# Swapping side chains on a minibinder for a zinc-finger-containing protein

The target is a zinc-finger-containing protein from Pseudomonadota.

Target sequence: MSKLQTNSQAVPPPNQFWNGTTAICAYCRAPAKLTDFGGERYPYRKDFGLLWVCPRCPDTFVGCHPNTVLPLGRTANKELREAKKAAHEAFDPLWRGKIAIEGCRPHKARKLGYTWLAGRLGIHVDQCHIGWFDIDQCQRVVDVCTPYLRKVA

Starting binder: NLQQLFERFRQRFEQRQRERGDERNDFFDFLFPSPESFERFRRNLREDFRGLSPEQAIDRAVLIVERLFAQ

Predicted complex (target, then binder):
């Protein structure tokens, strides 16, 4: 197997939940297991690709960037996965709107969006990635972004 | 004049954000970091601004931006 952790995807720096080669469970601190479809504790009945699955905590996992073993974020139970989903639903339209306004490339718009978001959250941009957030941080993303989104009846 | 038009656009946009309860103005800076970014916006949507006075163009620009984030 090639060095999937070091392929074309940017390898995230080590942190509390990723030691550079292995995801570390956010709840119990056990090393998560890289798990293929049909493997032990694989949480889905469909093939959603490789997942980092906690060997101890129930229903606790995180996916990988496409065609890599690099985790999308910290391992998450259902509550945190729903919080991450809500945060993305609130934030992603704002940086996508930047594309519509300026015509810039999606990668640039997303980077600028996270720079703005980091400023609003009072954290360094290097620490501002929703996939790595806890529930409280995800809620803060929703709170910060929601005023700029309008529901149309 | 681009600079003046841009500043009038900023003021109008931020006024509407305050009326909607948003007291921070750094979102405008994210959307439009410079007068040149506003000029690119206007060129990309020149059909929407055809025949408008400067004030009408400012009002139209604010509405277009607000609609991007409706829903």
């Amino acid at each position: 197997m090639s060095k999937l952790q070091t392929n074309s995807q940017a390898v995230p720096p080590p942190n509390q939940f990723w030691n550079g080669t292995t995801a570390i469970c956010a709840y119990c601190r056990a090393p998560a297991k890289l798990t293929d479809f049909g493997g032990e504790r694989y949480p889905y009945r469909k093939d959603f690709g490789l997942l980092w699955v906690c060997p101890r905590c129930p229903d606790t996992f995180v996916g990988c960037h496409p065609n890599t073993v690099l985790p999308l974020g910290r391992t998450a139970n259902k509550e945190l996965r729903e919080a991450k989903k809500a945060a993305h639903e609130a934030f992603d339209p704002l940086w996508r709107g930047k594309i519509a306004i300026e015509g810039c490339r999606p990668h640039k718009a997303r980077k600028l969006g996270y720079t703005w978001l980091a400023g609003r959250l009072g954290i360094h941009v290097d620490q501002c990635h929703i996939g790595w957030f806890d529930i409280d941080q995800c809620q803060r993303v929703v709170d910060v972004c929601t005023p700029y989104l309008r529901k149309v009846a | 004049n681009l600079q003046q038009l841009f500043e009038r656009f900023r003021q109008r946009f931020e006024q509407r954000q305050r009326e909607r309860g948003d007291e921070r103005n750094d979102f405008f800076d994210f959307l439009f970091p410079s007068p040149e970014s506003f000029e690119r916006f206007r060129r990309n949507l020149r059909e929407d601004f055809r025949g408008l006075s400067p004030e009408q163009a400012i009002d139209r620009a604010v509405l277009i931006v607000e609609r991007l984030f409706a829903q």

All structures and binding outcomes here were predicted from computer models, not measured.

## Step 1: D26Q, F30Y, R40K and A70Y

The binder's D26 hydrogen-bonded to target W116 and formed a salt bridge with target R120, while its F30 nestled among target L94, W95, K98, L112, G113 and W116. Binder R40 paired with target E102, and binder A70 rested on target R150.

With these swaps introduced, binding was predicted to weaken sharply. The model could not place the variant reliably. Losing the charge at 26 or adding a hydroxyl in a greasy pocket may have hurt, but no swap could be singled out.

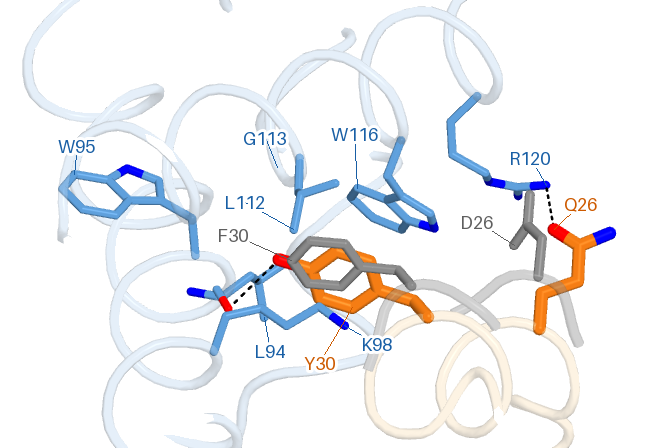
F30Y and D26Q near target L94, W95, W116 and R120, with old side chains gray, new ones orange and target residues blue. In every panel, a dashed line is a polar contact in that particular model; some don't hold up in repeat predictions, and the text doesn't count them.

## Step 2: R24W and F27K

Binder R24 lay against target R120 despite their like charges, and binder F27 packed against target L94, W116 and Y148.

Per the model, this pair probably lowered affinity greatly, and no trustworthy pose emerged. Putting a charged lysine on a hydrophobic patch was a plausible cause, though R24W may have contributed.

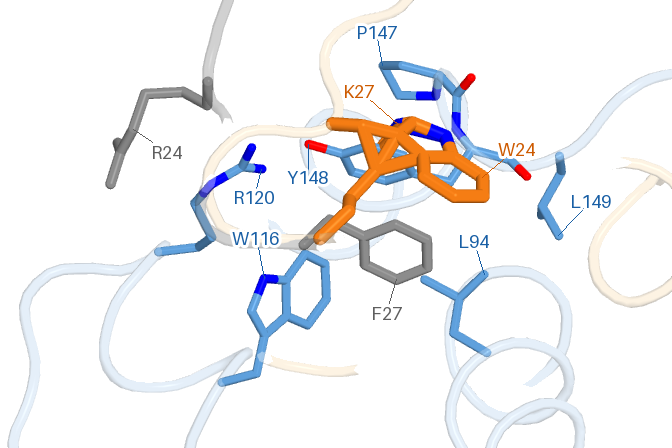
R24W and F27K, overlaid on the earlier pose, near target L94, W116, R120 and Y148.

## Step 3: N44R and L45H

In the binder's third helix, N44 only grazed target I101 and E102, and L45 made no lasting contact.

The takeaway was a large predicted gain in binding, and both swaps entered the baseline. Binder R44 hydrogen-bonded to the backbone of target A100 and packed against target G103, while binder H45 brushed target A100. Binder R40 stopped packing on target E102. Arginine's reach probably helped, as backbone carbonyls near a helix end often lack partners, but the swaps were not tested separately.

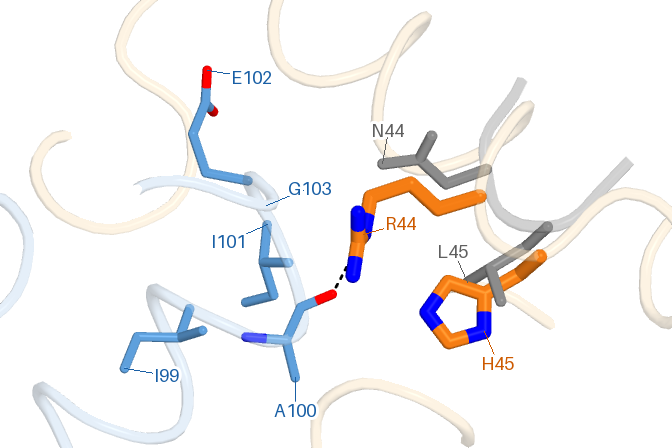
N44R and L45H beside target A100, I101, E102 and G103.

## Step 4: F27L

This swap kept binder position 27 hydrophobic but removed the ring that sat against target L94, W116 and Y148.

With leucine there, binding was expected to weaken severely. It hardly reached target L94 and W116, the pose shifted, and binder Q17 and D22 both lost target Y148. Hydrophobicity alone was apparently insufficient, and the patch seemed to need the ring's broad face.

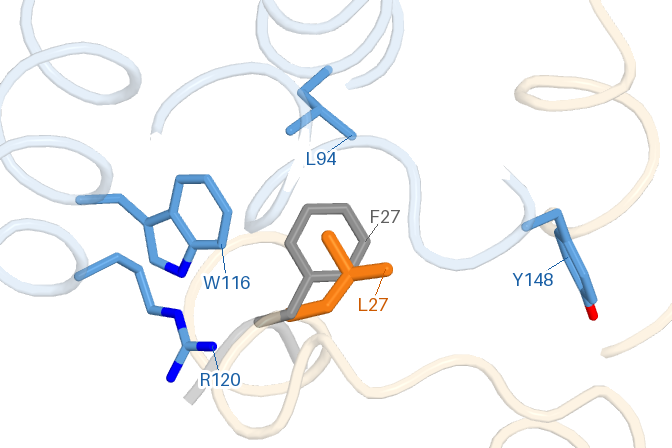
F27L near target L94, W116 and Y148.

## Step 5: Q17E

Q17, in the binder's first helix, leaned on target Y148.

Per the model, Q17E probably reduced affinity. The glutamate held no steady contact, and binder F69 traded target L149 for I101. A charged group may have preferred water to the tyrosine's surface, which suited the neutral amide.

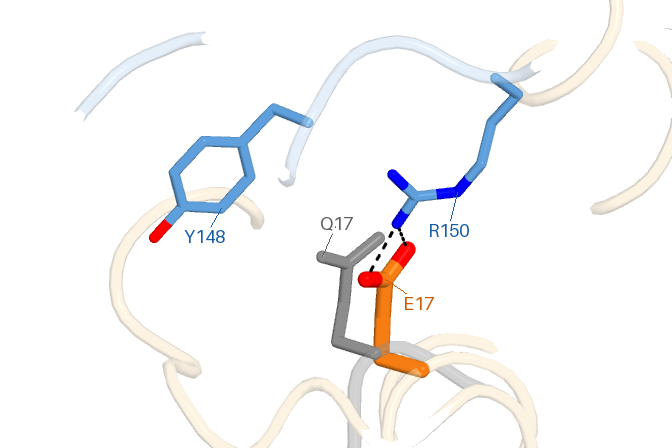
Q17E near target Y148 and R150.

## Step 6: A70D

Near the binder's C-terminus, A70 made only glancing contact with target R150 and V152.

The prediction here was better binding, and A70D joined the baseline. The aspartate packed against both residues and formed a salt bridge with target R150. It likely helped by placing negative charge beside an arginine that alanine could scarcely engage.

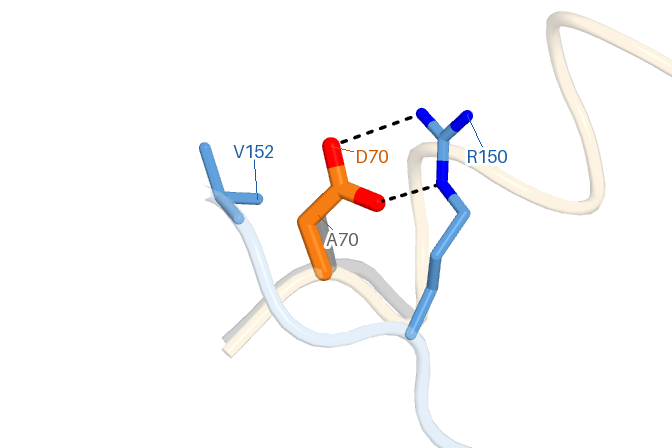
A70D beside target R150 and V152.

## Step 7: D26A, F30L, F41Y and R44K

Binder D26 held target W116 and R120, and binder F30 filled the neighboring pocket. Binder F41 packed against target I101, and binder R44 bonded to the target's A100 backbone.

Once all four were changed, computed binding fell steeply, with no dependable pose. Chemically mild swaps can still alter shape and reach, but the responsible ones could not be identified.

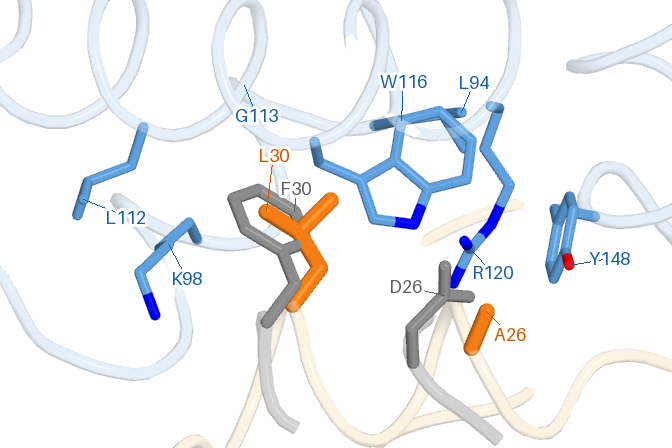
F30L and D26A near target L94, K98, W116 and R120.

## Step 8: E66D

E66, in the binder's fourth helix, only skimmed target R150.

Per the model, E66D probably left affinity about the same, so the baseline kept glutamate. The aspartate packed against target R150, while binder R20 lost a hydrogen bond to the target's L149 backbone. Either acid seemed acceptable beside the arginine.

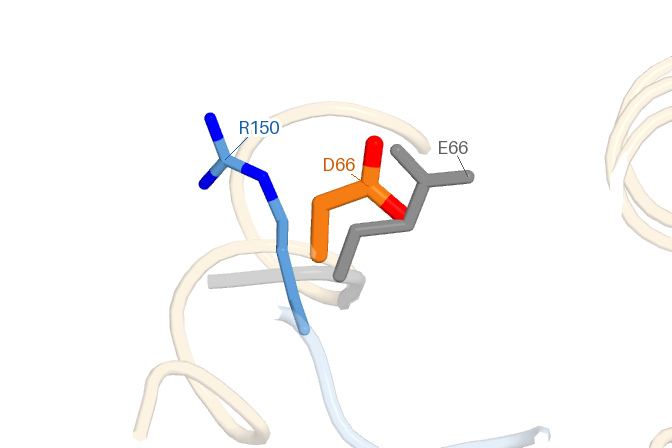
E66D next to target R150.

## Step 9: S37D

S37, in the binder's third helix, lightly touched target E102.

The upshot was that predicted binding deteriorated. The aspartate formed a salt bridge with target K98 but also sat near the negative target E102, and binder R20 lost its bond to the target's L149 backbone. Repulsion may have outweighed the new attraction.

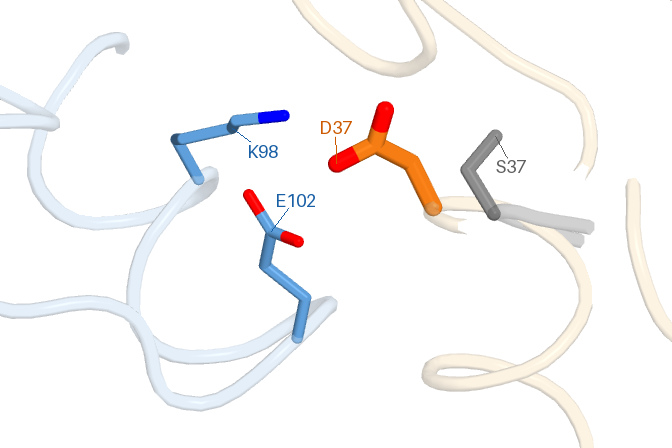
S37D near target K98 and E102.

## Step 10: R20F, F27L, F30L and E66A

Binder R20 hydrogen-bonded to the backbone of target P147 and L149, and binder E66 grazed target R150. Binder F27 and F30 covered the hydrophobic surface around target L94 and W116.

With these swaps in place, binding was modelled as far weaker, and the binder could not be positioned with confidence. F27L had been costly alone in step 4, so the result said little about the others.

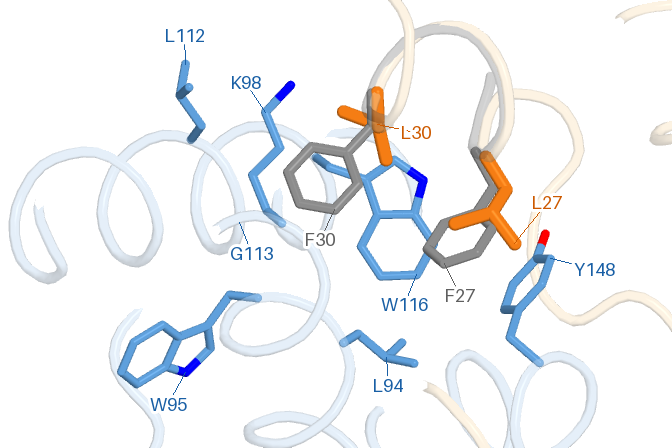
F30L and F27L, overlaid on the earlier pose, near target L94, W95, W116 and Y148.

## Step 11: E14M

E14, in the binder's first helix, had no persistent contact with the target.

Per the model, E14M probably boosted affinity, and it was carried forward. The methionine made no steady contact either, although binder D26 now packed against target R120. The contacts did not really explain the gain, which may have been indirect.

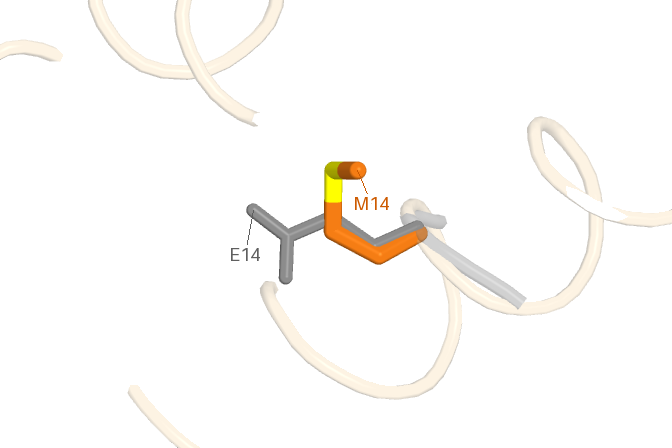
E14M, with no target residue close enough to draw.

## Step 12: S37D

This swap returned on the baseline containing M14, where binder S37 still just brushed target E102.

The computed verdict was poorer binding. As before, the aspartate paired with target K98 while sitting close to target E102, consistent with a charge conflict.

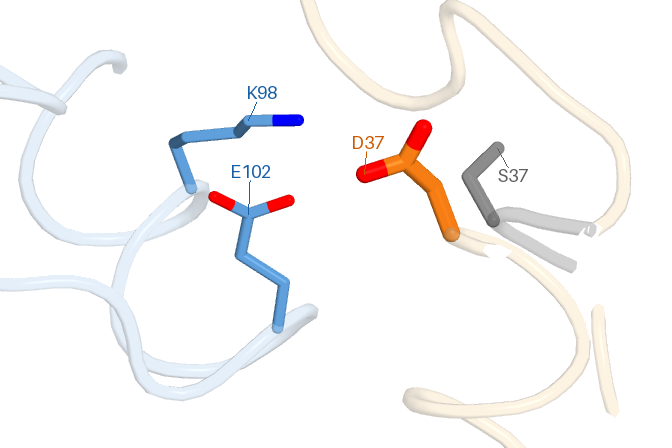
S37D beside target K98 and E102.

## Step 13: P35V and S37D

Binder P35, in the third helix, had no regular target partner, and binder S37 lay at the fringe of target E102.

With both swapped, binding was predicted to weaken. The valine stayed clear of the target, while binder D37 bridged target K98 and K108 but pressed against target E102. Binder R40 came near the like-charged target K108, and binder F30 lost its backbone hydrogen bond to target K98. The salt bridges apparently did not cover these costs.

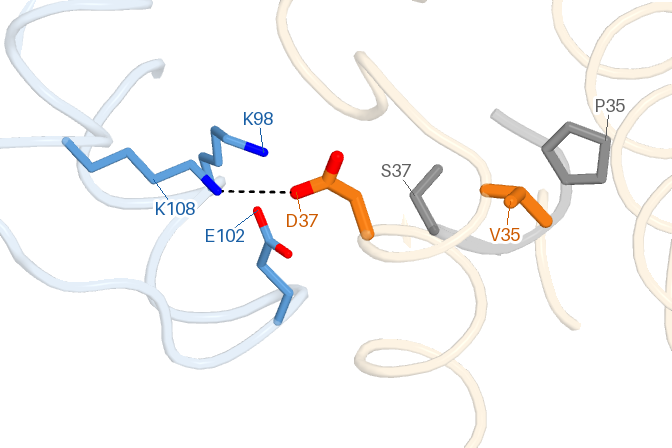
S37D and P35V with target K98, E102 and K108.

## Step 14: Q4R

Q4, near the binder's N-terminus, did not engage the target.

Per the model, Q4R probably made little difference to affinity, and it was not kept. The arginine found no partner either, as expected away from the interface.

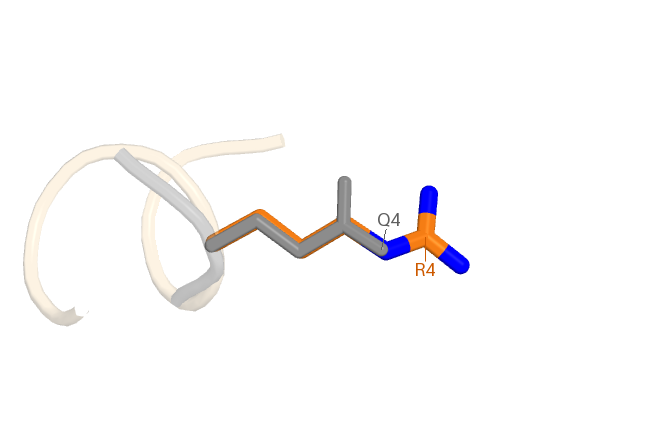
Q4R, with no target residue near enough to show.

## Step 15: D26Y, F30V, E66H and D70W

Binder D26 paired with target R120, and binder E66 and D70 both formed salt bridges with target R150. Binder F30 occupied the pocket beside target W116.

The takeaway was a drastic drop in predicted binding, with no credible pose. Stripping away these acids and shrinking a pocket-filling residue could each have hurt, and their effects could not be separated.

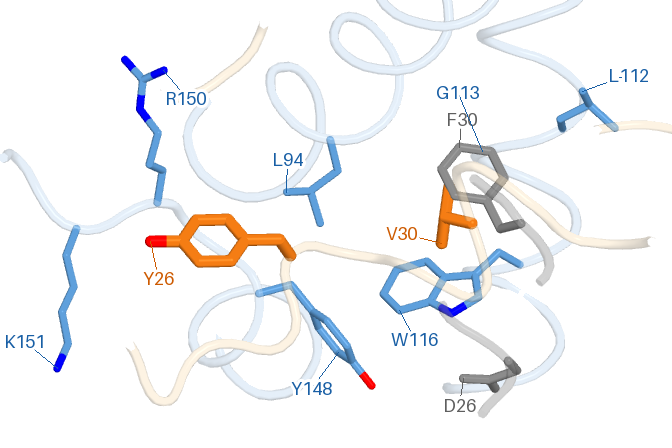
F30V and D26Y near target L94, L112, G113 and W116.

## Step 16: E66Y

In this baseline, binder E66 packed against target R150 and formed a salt bridge with it.

With tyrosine introduced, binding was expected to weaken. The ring lay against target Y148 and V152 instead, and binder D26 lost its hydrogen bond to target W116. Since aspartate had been tolerated here, the lost charge or added bulk probably mattered.

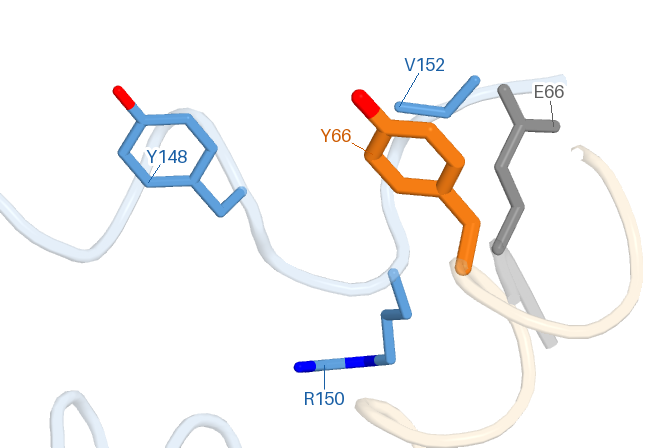
E66Y among target Y148, R150 and V152.

## Step 17: F27W and R44E

Binder F27 sat against target L94, W116 and Y148, and binder R44 rested on target E102.

Per the model, the pair probably cut affinity substantially. Tryptophan kept the same partners, but binder D26 lost target W116 and binder D22 lost its salt bridge to target R120. Binder E44 only brushed target A100. The larger ring may have displaced its neighbors, or the acid may have been repelled by target E102.

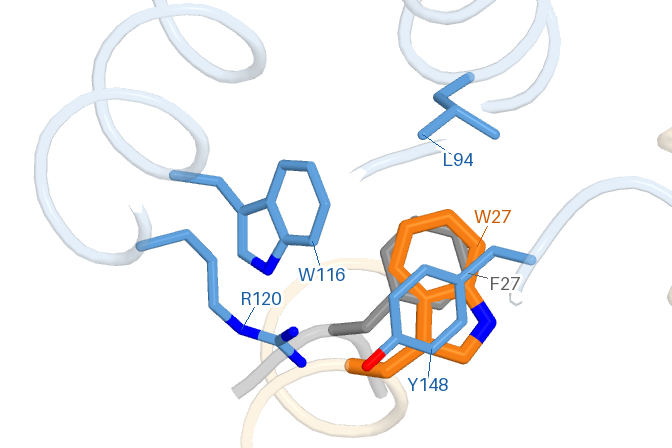
F27W near target L94, W116, R120 and Y148.

## Step 18: D22L, P35V, S37D and L68I

Binder D22, in a loop, paired with target R120 and hydrogen-bonded to target Y148, and binder L68 packed against target A100 and I101. Binder P35 stood clear, while binder S37 grazed target E102.

Here predicted binding improved, and all four swaps were kept. Binder L22 packed against target P147 and Y148, and binder I68 added target G97 to its partners. Binder D37 again bridged target K98 and K108 near E102, while binder D26 lost its salt bridge to target R120. P35V with S37D had been unfavorable on this same baseline, so the gain likely depended on D22L, L68I or both, perhaps through better hydrophobic packing.

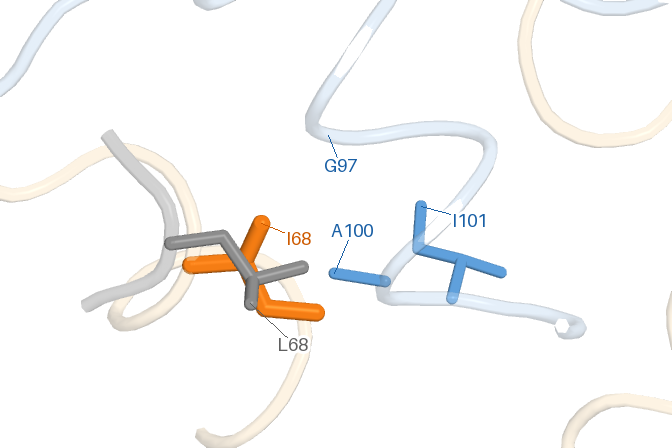
L68I against target G97, A100 and I101.

## The final design

The best design overall came from step 18 and carried E14M, D22L, P35V, S37D, N44R, L45H, L68I and A70D. It was predicted to bind far better than the start, with a confidently modelled interface.

Final binder: NLQQLFERFRQRFMQRQRERGLERNDFFDFLFPSVEDFERFRRRHREDFRGLSPEQAIDRAVLIVERIFDQ

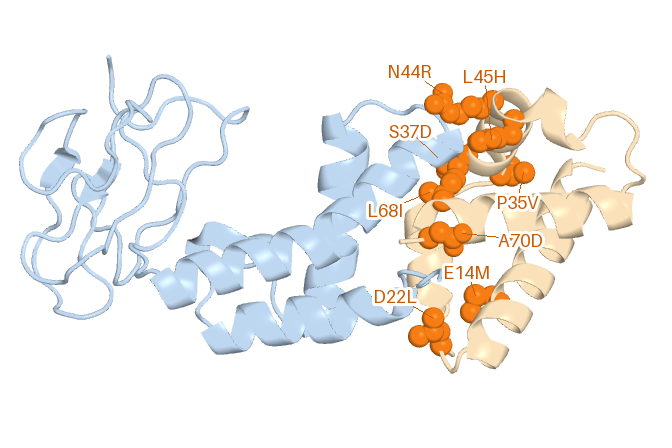
The whole final complex, with the target pale blue, the binder pale orange and side chains that differ from the start as orange spheres.

## What this target wants from a binder

The predictions favored a hydrophobic center, with binder F27 and F30 on the surface around target L94 and W116. The evidence was clearest for F27, as F30 was only changed alongside other residues. Binder L31, F32, F41, I68 and F69 extended the packing around target I101, and binder L22 covered target P147 and Y148.

At the edges, the predictions favored acids at binder positions 66 and 70 facing target R150, and neutral glutamine at 17. They also favored binder R44 and H45 together, hydrogen-bonding to the target backbone around A100. Every design kept along the way retained binder D26, beside target W116.

The models argued against a smaller or charged side chain at binder position 27, glutamate at 17 and tyrosine at 66. An acid at 37 also called for caution, since it faced target E102 as well as the lysines and appeared in an improved design only alongside D22L and L68I.